Engineer: The target is bacterial N-acetylglutamate synthase.

Target sequence: MNYNNRIFRGRTNSENGEVGGQTRFHYRQNDDRVWATYSGGEVVSGHLQGKVHADGSLEFVYHHENVDGELMAGRCVSTPSQDSAGTLVLKENWQWFTGDRTSGRSEVEEITDDS

Starting nanobody, numbered sequentially along the chain: QVQLVESGGGLVQAGGSLRLSCAASGLTFEIIFDGWFRQAPGKEREFVAAIFLGGVTLYADSVKGRFTISRDNSKNTQYLQMNSLKPEDTAVYYCAALATRRDSTDRLAEYWGQGTQVTVSS

Predicted complex (target, then binder):
Amino acid sequence: MNYNNRIFRGRTNSENGEVGGQTRFHYRQNDDRVWATYSGGEVVSGHLQGKVHADGSLEFVYHHENVDGELMAGRCVSTPSQDSAGTLVLKENWQWFTGDRTSGRSEVEEITDDS
Amino acid sequence: QVQLVESGGGLVQAGGSLRLSCAASGLTFEIIFDGWFRQAPGKEREFVAAIFLGGVTLYADSVKGRFTISRDNSKNTQYLQMNSLKPEDTAVYYCAALATRRDSTDRLAEYWGQGTQVTVSS
Repeated sequence: MNYNNRIFRGRTNSENGEVGGQTRFHYRQNDDRVWATYSGGEVVSGHLQGKVHADGSLEFVYHHENVDGELMAGRCVSTPSQDSAGTLVLKENWQWFTGDRTSGRSEVEEITDDS
Repeated sequence: QVQLVESGGGLVQAGGSLRLSCAASGLTFEIIFDGWFRQAPGKEREFVAAIFLGGVTLYADSVKGRFTISRDNSKNTQYLQMNSLKPEDTAVYYCAALATRRDSTDRLAEYWGQGTQVTVSS
């Protein structure tokens, strides 16, 4: 799986998450290394970095500033899948390092720049 | 396997300084996150500081301007410089890392040190 120059948006998230439908992710990749920037909705500015595994799954750490000015950080395992329309969907299990250190699930879907 | 060993804790008077070290050992692994957490008696463990690949640092509001995290990649060691210490900084300090292992599951493994006591007296 190659994530380089692919764009995603939030689809669903647990109640304790901050990524939502207004959040956009711009992915980059070199070899087995992945990183992205993200923003929108509750997120002012965010960055993630990690590894792409041979099966296309991702493991990464993330950090962002939210709209309340709080600095948030956590970890995530991301698994690629397709929905019934053939859209690439990343199914994510995440956990905060900061705050209450709780866990959650989210989905992000691939989009084009002007969807 | 990755093993984390903290050092540098101890007793210090308010206004003083300490430098904590967290040495990582283990063959052929990749650390993608280094951080410090602390836990005072009767309280939950809380985030203190982190350093990410590329040198980006994050700090809890309670320590901004007083604490500095850094990394020496040649020694696989990260440091927490703690200046202007206050009694409320008294806690057990834990270093933490997330790393990948080449010959196990694809999941990131979470590693914690055993903790080092920091006590700040008035």

Analyst: Every structure and effect discussed here comes from computational prediction, not from measurement.

Engineer: The first round changes the binder's D to E at position 106 and R to P at position 107, in CDR3. D106 sits near the target's like-charged D55, while R107 makes a backbone hydrogen bond to target E59 and lies near target R75. What happens?

Analyst: The pair is predicted to destabilize the complex relative to the start. Both new residues only graze the target, although binder S104 gains a backbone hydrogen bond to target H53. Losing the E59 bond may outweigh any relief from charge repulsion.

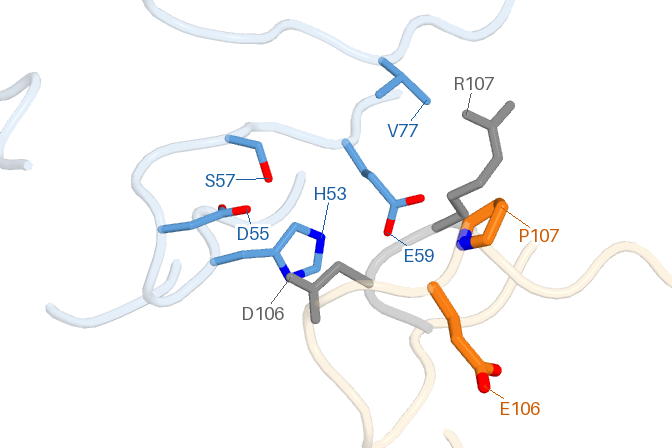
D to E at position 106 and R to P at position 107 near target H53, D55 and E59, with old side chains gray, new ones orange and target residues blue. Here and below, any dashes link polar atoms that lie close in one sampled model; a bond that most other predictions lack is treated as absent in the text.

Engineer: What about E to W at position 110, where the CDR3 glutamate just brushes target R75?

Analyst: That is predicted to be harmful. The tryptophan rests against target R75 and F97, but binder L98 loses its contact with R75, so the ring may be crowding out a neighbor.

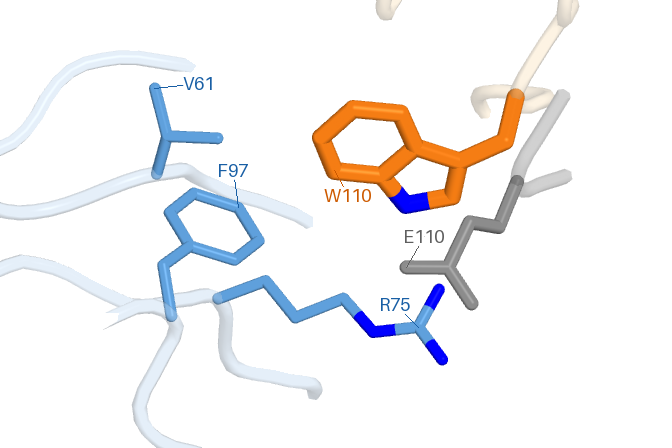
E to W at position 110, with target V61, R75 and F97.

Engineer: Next come I to A at position 32, in CDR1, and L to N at position 108, in CDR3. I32 touches target V61; L108 lies against target E59 and F60, with a backbone hydrogen bond to E59.

Analyst: Together they are predicted to destabilize the complex severely. No reliable binding arrangement emerges, so the new contacts are unknown. Removing two hydrophobic side chains is a plausible cause, but their effects can't be separated.

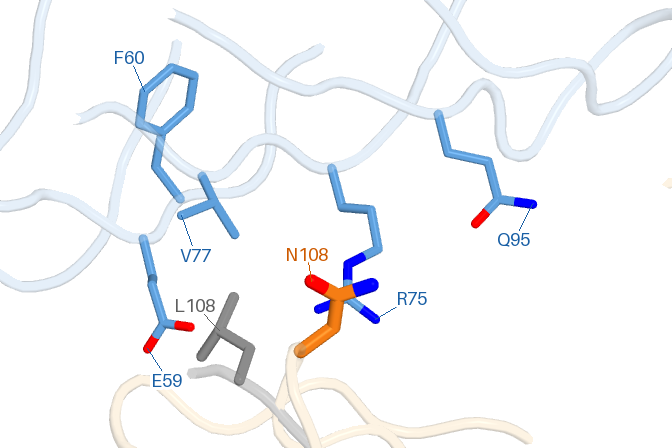
L to N at position 108, overlaid on the earlier pose near target E59, F60 and R75.

Engineer: And E to D at position 30? That CDR1 glutamate forms a salt bridge with target R33.

Analyst: It is predicted to be harmless, without benefit. Aspartate keeps the bridge, suggesting that either acid can reach. The start remains the running best.

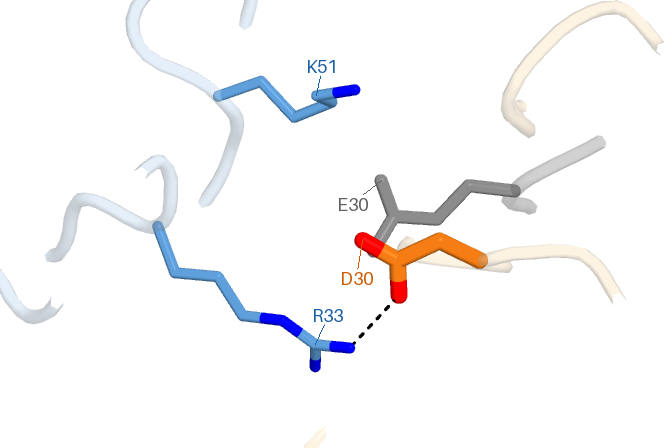
E to D at position 30, with target R33 and K51.

Engineer: Now L to E at position 53, in CDR2, with D to E at position 106. L53 skims target R33 and Q49, and D106 is near target D55.

Analyst: Predicted stability is about unchanged, and neither is kept. E53 forms a salt bridge with target R33, and E106 grazes target H53. The new bridge may only repay the cost of stripping water from its charges.

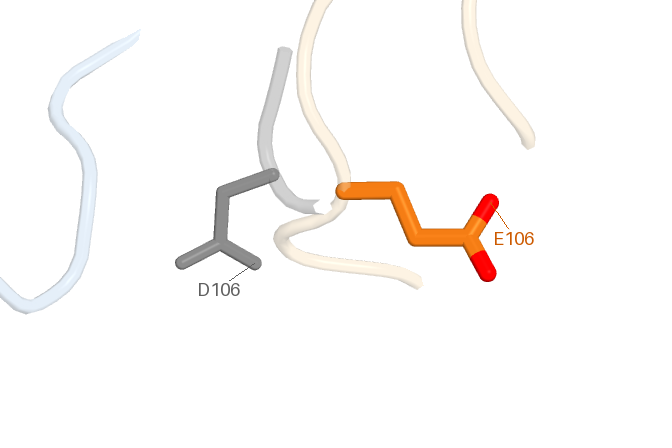
D to E at position 106, with the old binder overlaid on the new pose and no target residue close enough to draw.

Engineer: How about I to L at position 32 and F to G at position 52? Both residues touch target V61, and F52, in CDR2, also meets target H63.

Analyst: This round is predicted to be very harmful. The binder can't be placed with confidence. Glycine removes a whole ring and probably leaves a gap, though the leucine could contribute too.

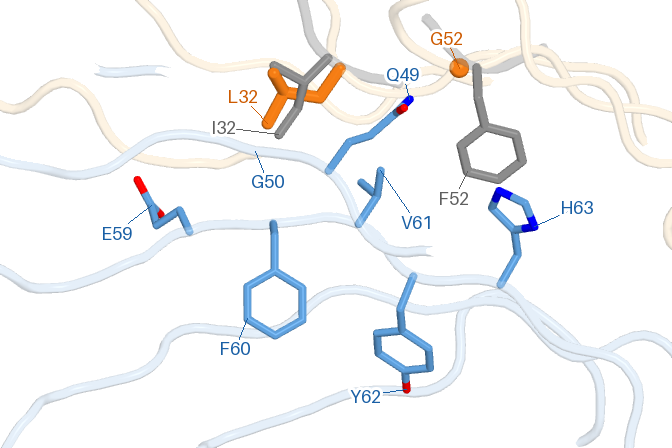
I to L at position 32 and F to G at position 52, with target Q49, V61 and H63.

Engineer: Suppose E to D at position 30 comes with R to A at position 107. The originals provide the salt bridge to target R33 and a backbone bond to target E59, respectively.

Analyst: The combination is predicted to destabilize the complex. Its geometry is too uncertain to read contacts from, but since D30 alone is tolerated, suspicion falls on losing the arginine.

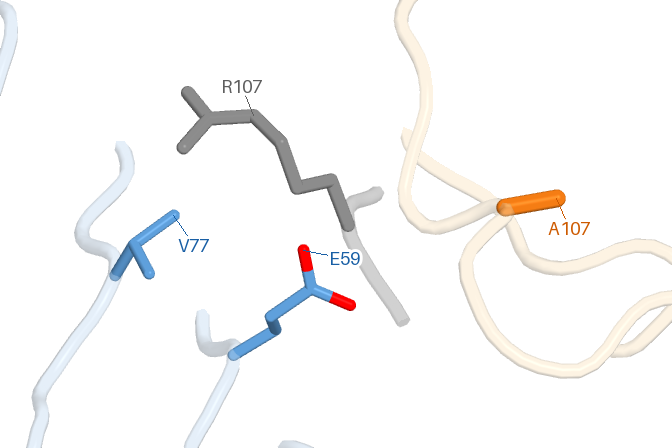
R to A at position 107, overlaid on the earlier pose beside target E59 and V77.

Engineer: In CDR2, take G to D at position 54 and L to I at position 58. G54 has no consistent contact, while L58 rests on target H63, L71 and A73.

Analyst: These are predicted to stabilize the complex, and both enter the running best. D54 hydrogen-bonds to target H47 and H63 and makes a backbone bond to target Q49, while I58 retains target H63 and L71. Binder F52 also reaches target A73, and binder R107 forms a salt bridge with target E59. A carboxylate suits histidine partners and may explain the gain, but neither mutation is tested alone.

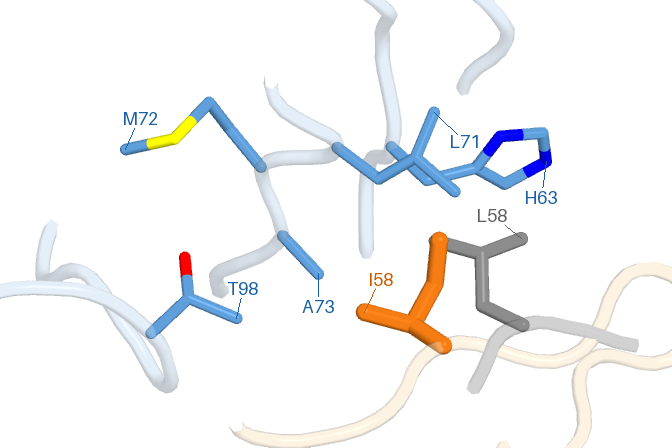
L to I at position 58, with target H63, L71 and A73.

Engineer: What does L to I at position 98 do? In the running best, this CDR3 leucine leans on target R75.

Analyst: It is predicted to stabilize the complex greatly and is carried forward. I98 settles against target V61 and F97, although binder D106 loses a backbone bond to target H53. Branching closer to the backbone seems to fit this hydrophobic patch better.

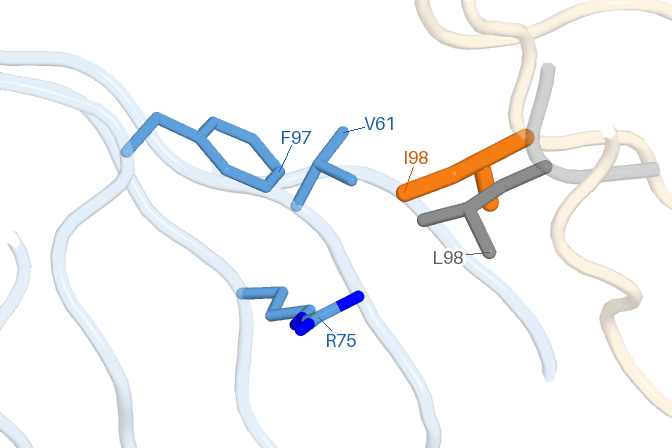
L to I at position 98, with target V61, R75 and F97.

Engineer: Then F to I at position 33, in CDR1, and I to F at position 58? F33 contacts target F97, and I58 contacts target L71.

Analyst: The swap is predicted to be very harmful. It yields no trustworthy placement. Both sites stay hydrophobic, so shape probably matters at one or both.

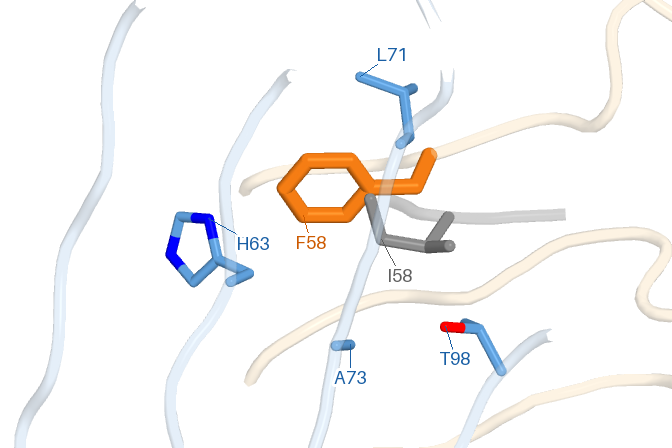
I to F at position 58, with target H63, L71 and A73.

Engineer: Consider R to E at position 107, where the arginine now lies against target H53.

Analyst: Reversing the charge is predicted to be harmful. Glutamate still touches H53 but sits close to target E59, and the two acids likely repel.

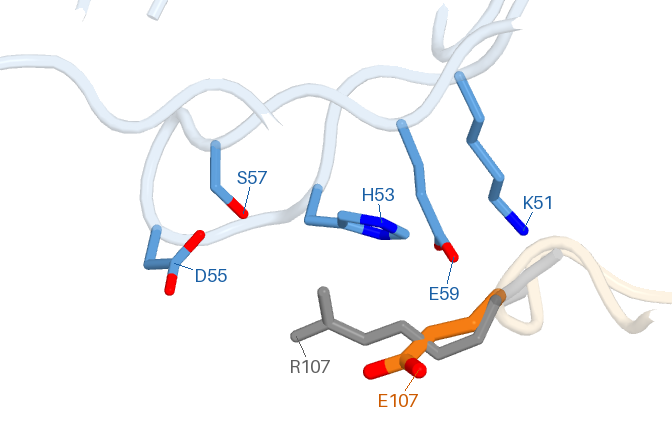
R to E at position 107, with target H53, D55 and E59.

Engineer: What of V to L at position 56, in CDR2, and I to Q at position 98? V56 touches target H63; I98 covers target V61 and F97.

Analyst: A large destabilization is predicted. Both keep those partners and Q98 adds target R75, while binder L108 loses target K51. A polar amide on a hydrophobic patch is the likelier problem, though L56 isn't cleared.

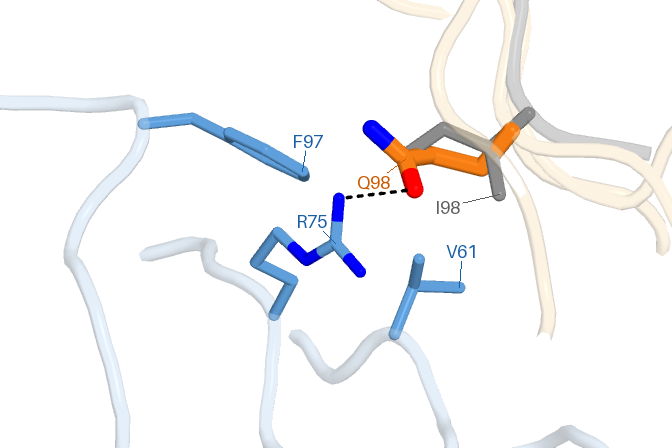
I to Q at position 98, with target V61, R75 and F97.

Engineer: Next are F to E at position 33 and D to E at position 54. F33 sits against target F97, and D54 hydrogen-bonds to target H47 and H63.

Analyst: They are predicted to be very harmful together. No dependable structure shows why. Charge beside the target's aromatic ring could be costly, as could an acid too long for the histidines.

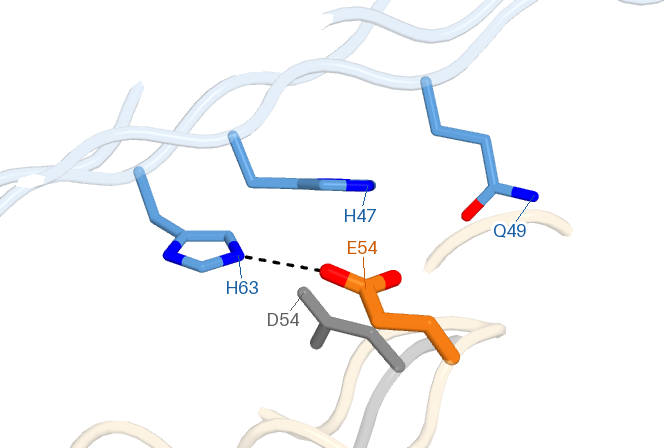
D to E at position 54, with target H47, Q49 and H63.

Engineer: And F to T at position 52 alone? The ring spans target V61, H63 and A73.

Analyst: This mutation is predicted to destabilize the complex sharply. Threonine reaches only H63, and binder D54 loses its hydrogen bond to target H47. The ring apparently both covers the strands and helps position its loop, consistent with the earlier glycine round.

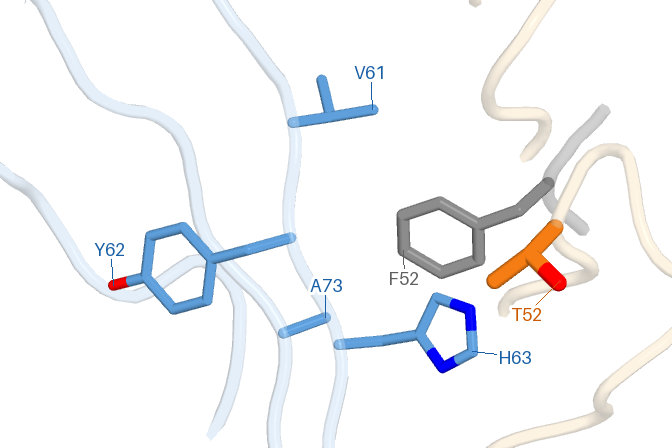
F to T at position 52, with target V61, H63 and A73.

Engineer: In CDR3, how do T to M at position 100 and T to D at position 105 fare? T100 hardly reaches target K51, and T105 has no lasting contact.

Analyst: The pair is predicted to be helpful and joins the running best. M100 lies across target D32, R33, G50 and K51, while D105 hydrogen-bonds to target H53 and the backbone of target A54. Binder R101 gains a backbone bond to target K51, and binder R102 forms a salt bridge with target D32, though near like-charged target R33. The loop seems to seat more fully, through either mutation or both.

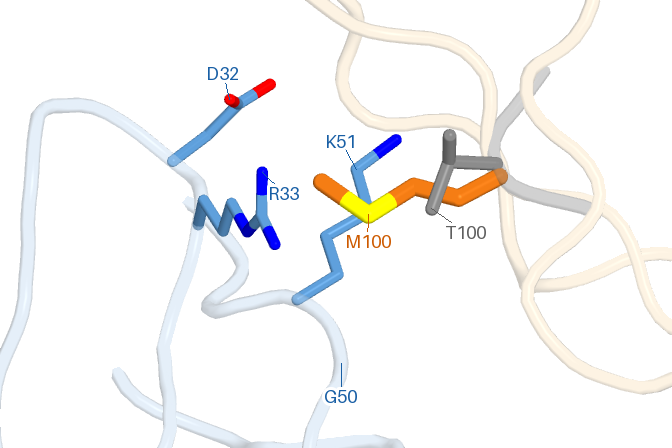
T to M at position 100, with target D32, R33, G50 and K51.

Engineer: Now I to K at position 58 and R to I at position 102. I58 touches target H63 and L71, and R102, in CDR3, has that bridge to target D32.

Analyst: The complex is predicted to be strongly destabilized. K58 keeps the same neighbors, and I102 touches target D32 and R33 without a bridge. Binder M100 loses target R33, and binder S104 loses a hydrogen bond to target K51. The missing bridge and a charge beside target L71 are both plausible causes.

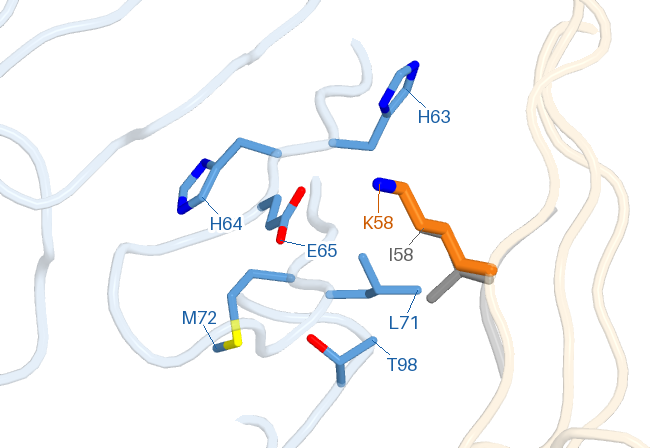
I to K at position 58, with target H63, E65 and L71.

Engineer: What about D to K at position 103 and L to I at position 108, both in CDR3? D103 makes a backbone bond to target D32 despite their like charges; L108 touches target E59 and has a backbone bond to it.

Analyst: They are predicted to be harmless but bring no gain, so neither is kept. Both backbone bonds persist, K103 forms a salt bridge with target D31, and I108 adds target K51. Binder S104 loses its hydrogen bond to K51, perhaps offsetting those additions.

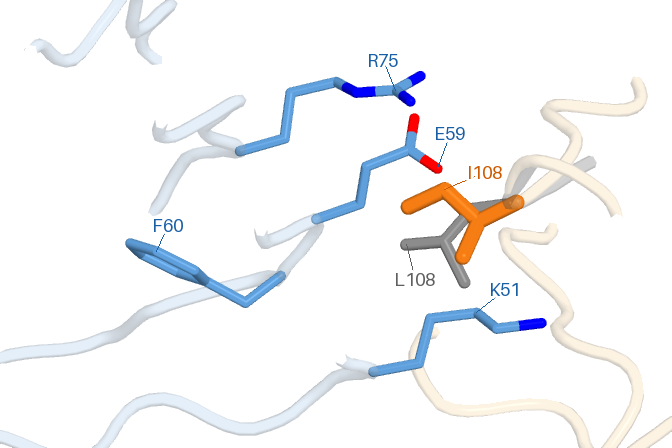
L to I at position 108, with target K51, E59 and F60.

Engineer: Which design is best overall?

Analyst: It carries G to D at position 54, L to I at positions 58 and 98, T to M at position 100 and T to D at position 105. Together they are predicted to stabilize the complex greatly relative to the start.

Final sequence: QVQLVESGGGLVQAGGSLRLSCAASGLTFEIIFDGWFRQAPGKEREFVAAIFLDGVTIYADSVKGRFTISRDNSKNTQYLQMNSLKPEDTAVYYCAAIAMRRDSDDRLAEYWGQGTQVTVSS

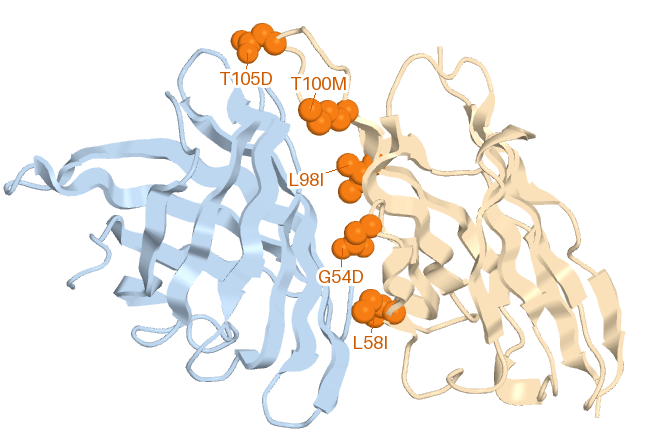
The final complex, with the target pale blue, the binder pale orange and side chains that differ from the start as orange spheres.

Engineer: So what does this target want from a binder?

Analyst: The predictions favor closely fitted hydrophobic side chains over target V61, L71, A73 and F97. Single mutations support phenylalanine at binder position 52 and isoleucine at 98; binder I32, F33, I58 and L108 are supported only by paired changes.

Around that core, they favor binder D54 facing target H47 and H63, binder R107 near target E59, and binder M100 with D105 along the target's K51 to A54 stretch. They disfavor shrinking binder position 52, an acid at 107, tryptophan at 110 and, less certainly, polar side chains at 33, 58 or 98. Extra salt bridges at the rim don't necessarily improve predicted binding.